# Designing a minibinder against a prephenate dehydrogenase family protein

The target is a prephenate dehydrogenase/arogenate dehydrogenase family protein from a Patescibacteria bacterium.

Target sequence: MKTKQKTPKPLIGIIGGNGKMGMWFKKFFENLGFEILISGTRTTLTNIELAKKADIVIVSVPIQKTIEVIKEVRKNVKKDALL

Starting binder: SSRYQLIVAIPSADLSDEAKEALGREIAEALEAARDGDAPIRDFRLRDAERDGNTLWMRFEFEADDD

All structures and all effects of sequence changes described here are computed predictions, not measurements.

Trial 1. Q: How would L6E, I7Y and N54V in the binder alter its interaction with the target? A: They are predicted to weaken it. In the binder's first strand, L6 rests against target F25 and I58, whereas E6 gives up I58 and hydrogen-bonds to target S60. Y7 keeps the backbone bond to target V59, and V54 makes no lasting contact. A charge beside hydrophobic residues is a plausible cost. The starting binder remains the parent sequence.

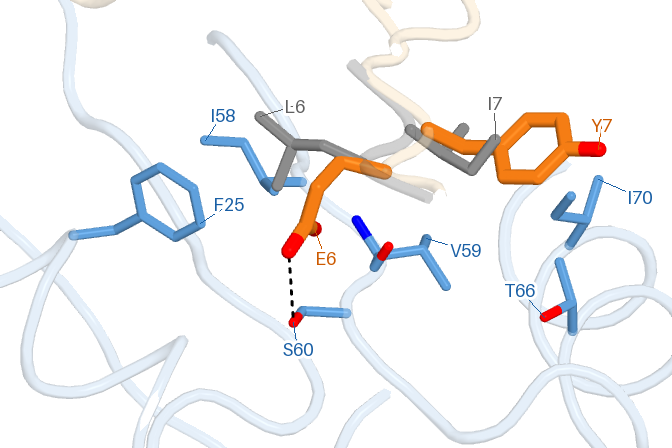
I7Y and L6E near target F25, I58, S60 and I70, with old side chains gray, new ones orange and target residues blue. The close-ups each come from a single predicted structure, whose polar contacts are dashed; the text follows the consensus of the predictions, so the two can differ.

Trial 2. Q: After A13P and D52E, does the binder attach better than before? A: Yes, it is predicted to attach better. Loop residue 13 shifts from target A81 to graze K78, and binder S12 gains a hydrogen bond to target D55, perhaps because proline stiffens the loop. E52 preserves the salt bridge to target R74, although binder E50 loses its own. Both changes enter the parent sequence.

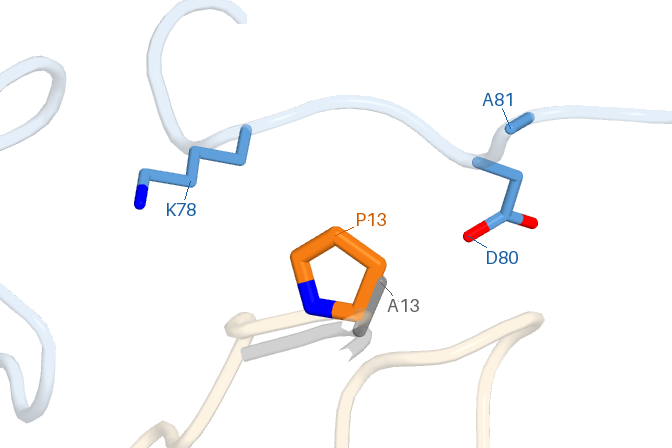
A13P with target K78, D80 and A81.

Trial 3. Q: Would D38V and D67E be a gain or a loss for binding? A: A predicted loss. The binder gives up D38's light touch on target W24 and D67's contact with target K20. Its S12 also loses the bond to the target D55 backbone. Either change could be responsible, and neither is kept.

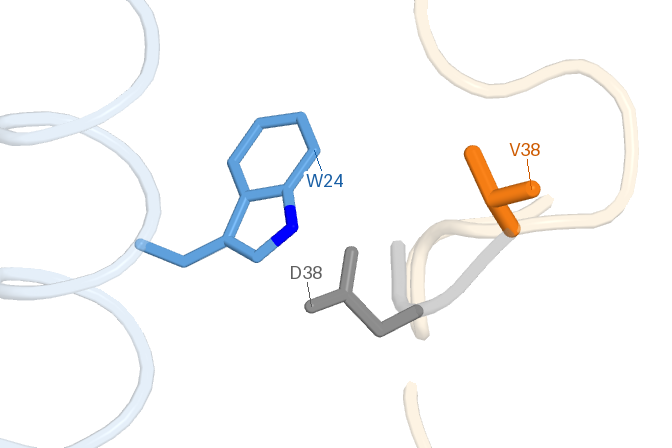
D38V with target W24.

Trial 4. Q: What is the impact of L31Y and D67K on binding strength? A: Predicted strength falls sharply. Helix residue L31 nestles among target W24, F25 and F28, while the larger tyrosine keeps only F25 and reaches target M21 and S60. Binder L6 loses target F25 and S60, suggesting that the ring crowds it out. K67 also lets go of target K20. The parent sequence stands.

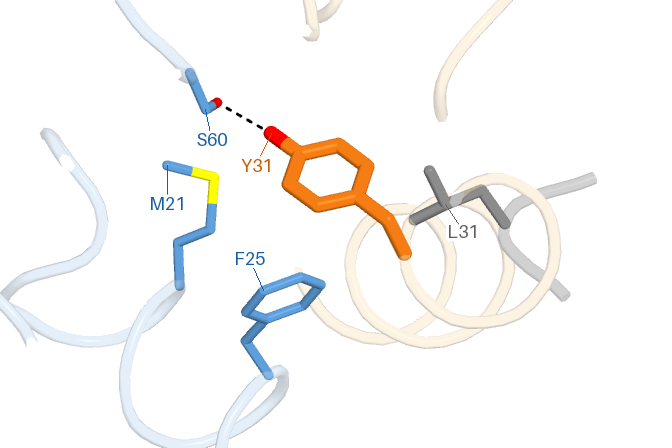
L31Y with target M21, F25 and S60, the old binder overlaid on the new pose.

Trial 5. Q: What do P11S and S12A do to affinity for the target? A: They raise predicted affinity greatly. S11 retains proline's contact with target V77, and both new residues form backbone-to-backbone hydrogen bonds with target D55. Proline lacks an amide hydrogen and restricts the chain, so replacing it may let the strand pairing extend into this loop, though A12 could contribute too. Both changes are carried forward.

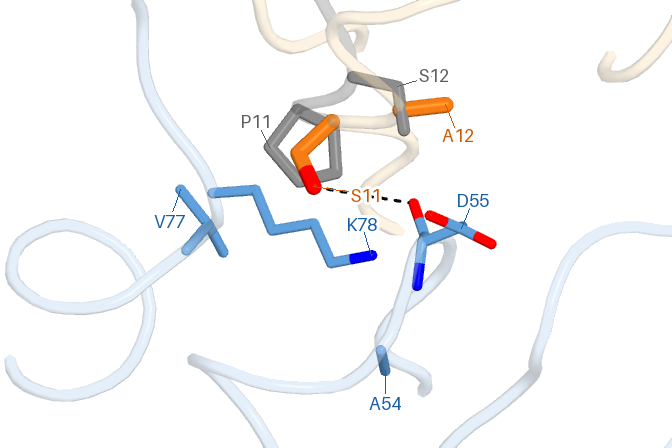
P11S and S12A with target A54, D55, V77 and K78.

Trial 6. Q: Up, down or flat: binding after L31M, P40M and D67E? A: Far down, in the prediction. M31 adds target W24 and F25 to its contact with F28, but M40 loses proline's hold on target W24, and binder F44 leaves target F25. Residue 67 still only brushes target K20. Flexible methionines may unsettle the packing around these aromatic rings. Nothing is kept.

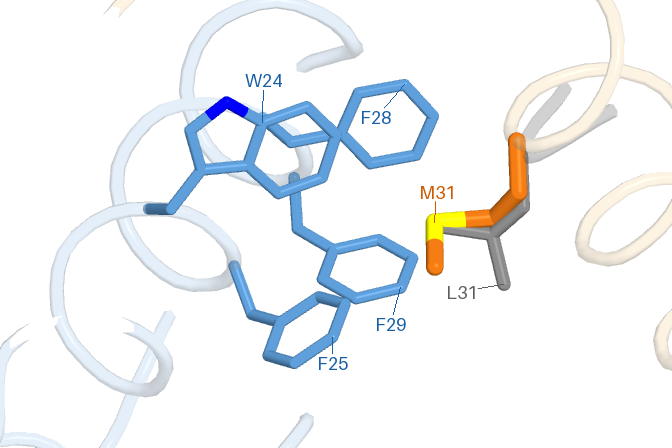
L31M with target W24, F25, F28 and F29.

Trial 7. Q: How would I10W, P13S and A39Y alter the interaction? A: They are predicted to weaken it severely. In the parent sequence, I10 lies against target I56 and P13 against target K78, while A39 has no stable partner. The variant cannot be placed reliably on the target, so contacts cannot explain the result, though tryptophan may be too bulky for the paired strand. All three are dropped.

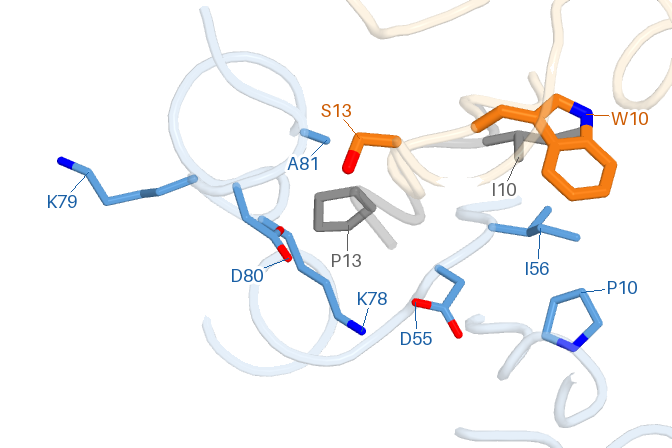
I10W and P13S with target P10, D55, I56 and K78.

Trial 8. Q: Could you say whether the binder attaches better after L6F, S11T and P40V? A: No, it is predicted to attach far less well. T11 keeps serine's bonds to target D55, F6 retains target F25 and I58 but loses S60, and V40 meets target M21 and W24. Elsewhere, packing against target P10, R74 and K78 disappears, hinting that added bulk shifts the binder. The parent sequence stays.

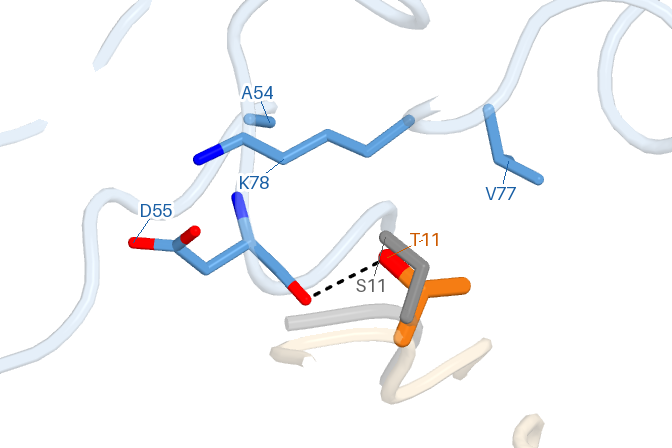
S11T with target A54, D55, V77 and K78.

Trial 9. Q: Would Y4R and L6K be a gain or a loss? A: A large loss in modelled binding. R4 abandons tyrosine's contact with target M21, K6 loses target I58 while hydrogen-bonding to S60, and binder F62 parts from target F25. As with glutamate at position 6, a new hydrogen bond seems poor compensation for putting charge on a hydrophobic surface. Neither change is kept.

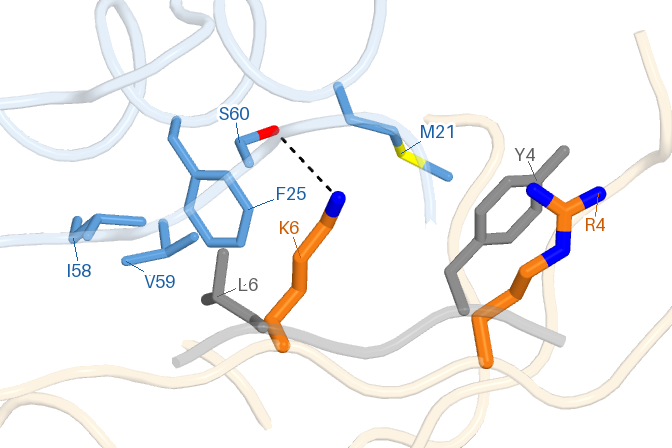
L6K and Y4R with target M21, F25, I58 and S60.

Trial 10. Q: What impact do L6K and N54Y have on binding strength? A: Computed strength drops steeply. In the parent sequence, L6 sits against target F25, I58 and S60, and N54 hydrogen-bonds to the target K78 backbone. The variant has no trustworthy bound arrangement to compare. Suspicion again falls on charge at position 6, although N54Y may share the blame. Both are discarded.

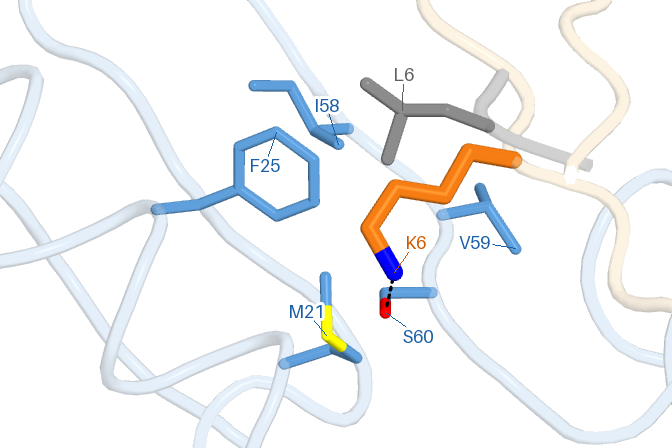
L6K with target M21, F25, I58 and S60.

Trial 11. Q: What do Y4H, F44Y and N54H do to affinity? A: They are expected to reduce it. H4 loses target M21, Y44 loses target W24 and F25, and H54 trades a hydrogen bond to target K78 for contact with D80. The more polar rings at 4 and 44 may suit the target's hydrophobic helix face less well. The parent sequence is unchanged.

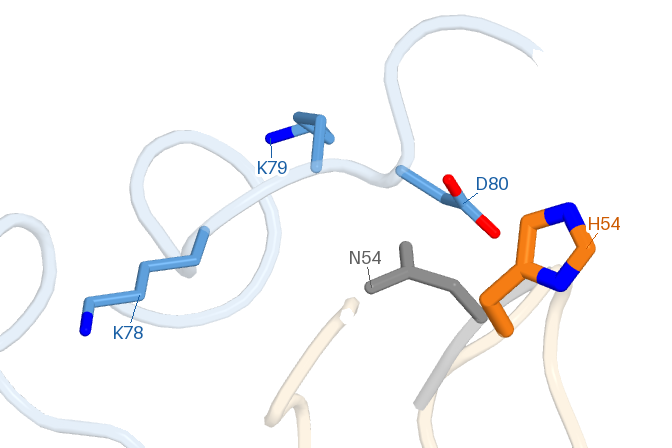
N54H with target K78, K79 and D80.

Trial 12. Q: Up, down or flat: binding after V8I, R35A and F44L? A: About flat, as modelled. I8 meets target I58 as valine does, A35 grazes target W24, and L44 keeps only a light touch on target F25. Binder R3 gains a backbone bond to target I63, while binder S11 loses contacts with target D55 and V77. These shifts may cancel, and nothing is adopted.

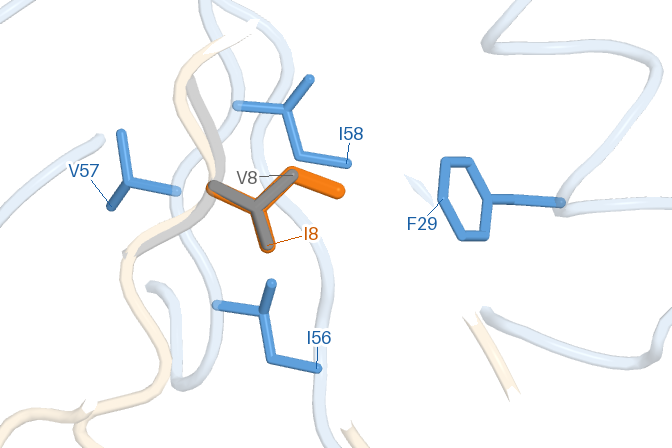
V8I with target F29, I56, V57 and I58.

Trial 13. Q: How would Q5N, F44L and T55V alter the interaction? A: They are predicted to strengthen it. Where Q5 only skims the target, the shorter N5 pairs its backbone with target V61 and hydrogen-bonds to T66. Binder R3 also pairs with target I63. L44 keeps target F25 but not W24, and V55 lightly touches target V77 and K78. Longer strand pairing is a likely explanation, though no change is isolated. All three join the parent sequence.

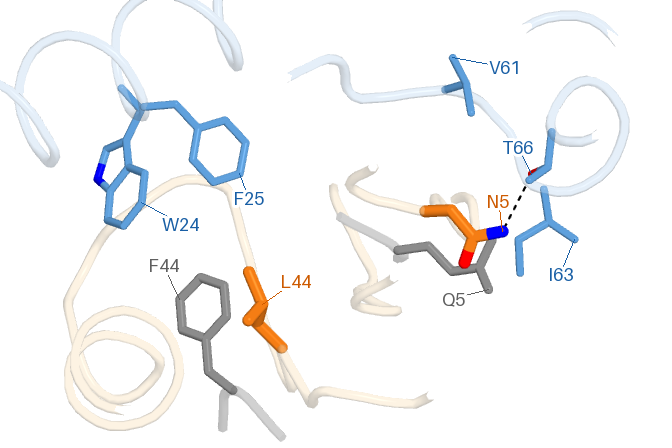
Q5N and F44L with target W24, F25, V61, I63 and T66.

Trial 14. Q: Does the binder attach better after V8I, A22E and R59L? A: No, predicted attachment is about as before. Residue 8 still rests on target I58, residue 22 stays off the interface, and L59 only grazes target T66. Small contact gains at target T66 and V69 accompany binder L23's loss of target I56. The changes are set aside.

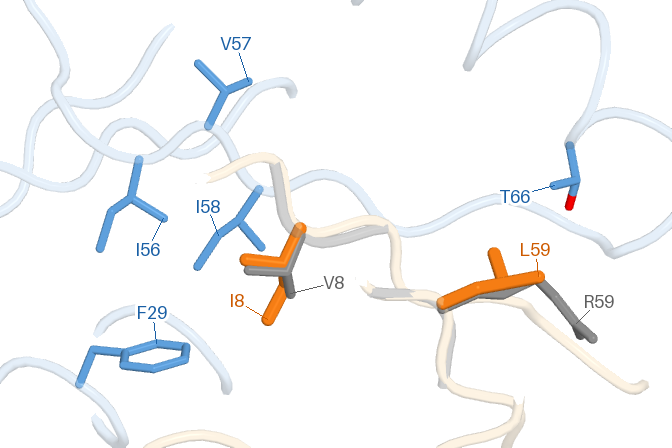
V8I and R59L with target F29, I58 and T66.

Trial 15. Q: Would D36R and R59L be a gain or a loss for binding? A: Neither, by prediction. Position 36 has no stable target partner with either charge, which may explain why the reversal is tolerated. L59 brushes target T66, and binder I7 adds target T66 and V69 without evident benefit. The parent sequence stands.

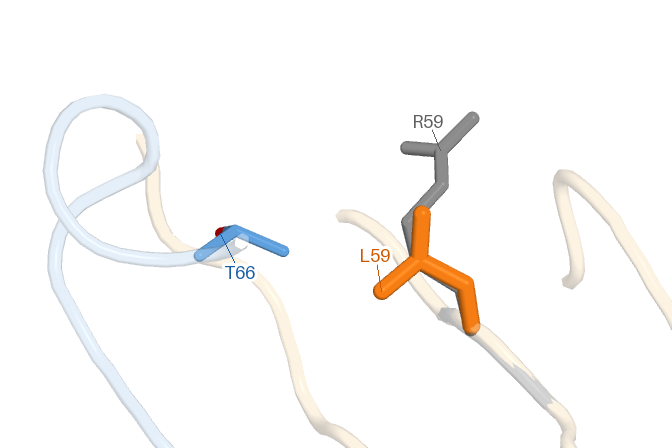
R59L with target T66.

Trial 16. Q: What is the impact of V8I, R35A and A49R on binding strength? A: Predicted strength is essentially unaffected. I8 keeps target I58, A35 just reaches target W24, and residue 49 remains out of contact. Binder A34 gains target W24 while binder L23 loses target P10 and F34, possibly an even trade. None of the three is retained.

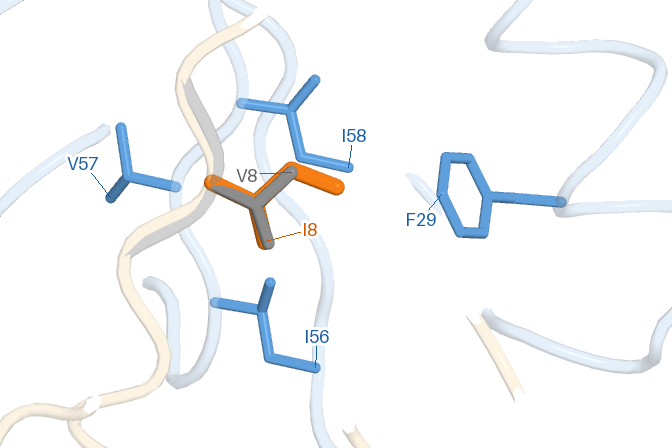
V8I beside target F29, I56 and I58.

Trial 17. Q: What do V8I and N54S do to affinity? A: They leave computed affinity about where it is. Isoleucine's extra carbon finds no partner beyond target I58. Like asparagine, S54 only skims the target loop at K79 and D80, so there seems little to gain or lose. The parent sequence stays.

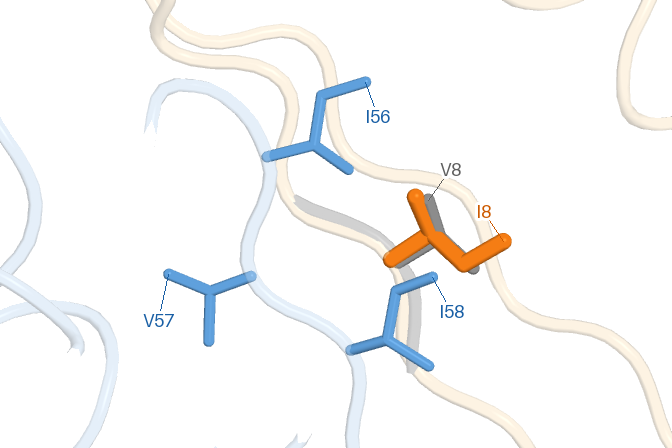
V8I with target I56, V57 and I58.

Trial 18. Q: Up, down or flat: binding after V8I, N54S and R59L? A: Roughly flat in the prediction. S54 now hydrogen-bonds to the target D80 backbone, I8 stays on target I58, and L59 grazes target T66. Binder R3, S11 and L23 each lose some packing, which may offset the new bond. These changes are not kept.

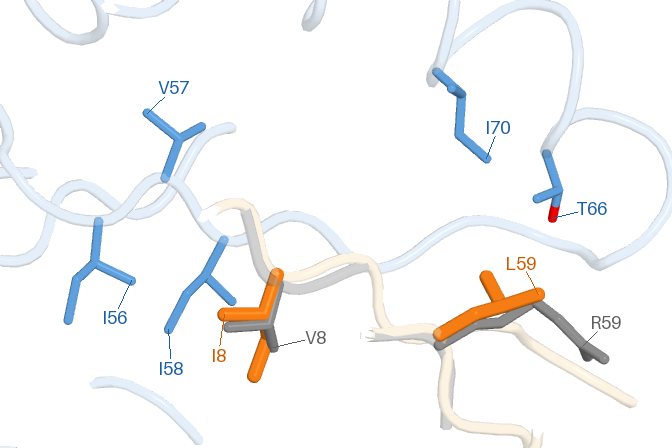
V8I and R59L with target I58, T66 and I70.

The best design comes from trial 13. It carries Q5N, P11S, S12A, A13P, F44L, D52E and T55V, and is predicted to bind far better than the starting binder.

Final binder: SSRYNLIVAISAPDLSDEAKEALGREIAEALEAARDGDAPIRDLRLRDAEREGNVLWMRFEFEADDD

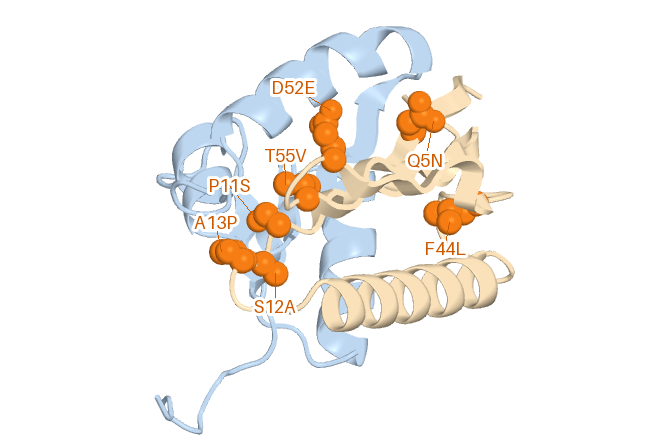
The whole final complex, with the target pale blue, the binder pale orange and side chains that differ from the start as orange spheres.

The predictions favor a binder strand that pairs along the target's backbone, with binder R3, N5, I7 and A9 meeting target I63, V61, V59 and V57, and binder S11 and A12 meeting target D55. Small residues at 11 and 12, followed by proline, appear to suit the end of that pairing.

They also favor hydrophobic cover for the target helix bearing M21, W24, F25 and F28, supplied by binder rings Y4 and F62, leucines 6, 31 and 44, and P40 and I41. Elsewhere, binder W57 lies against target I70, V73 and R74, and the acidic binder E52 forms a salt bridge with that arginine. Binder position 8 accepts valine or isoleucine.

Although every trial combines changes, the predictions argue against charge at binder position 6, larger replacements at 6, 10 and 31, and giving up Y4 or P40. What they favor most is extended backbone pairing with the hydrophobic packing beside it preserved.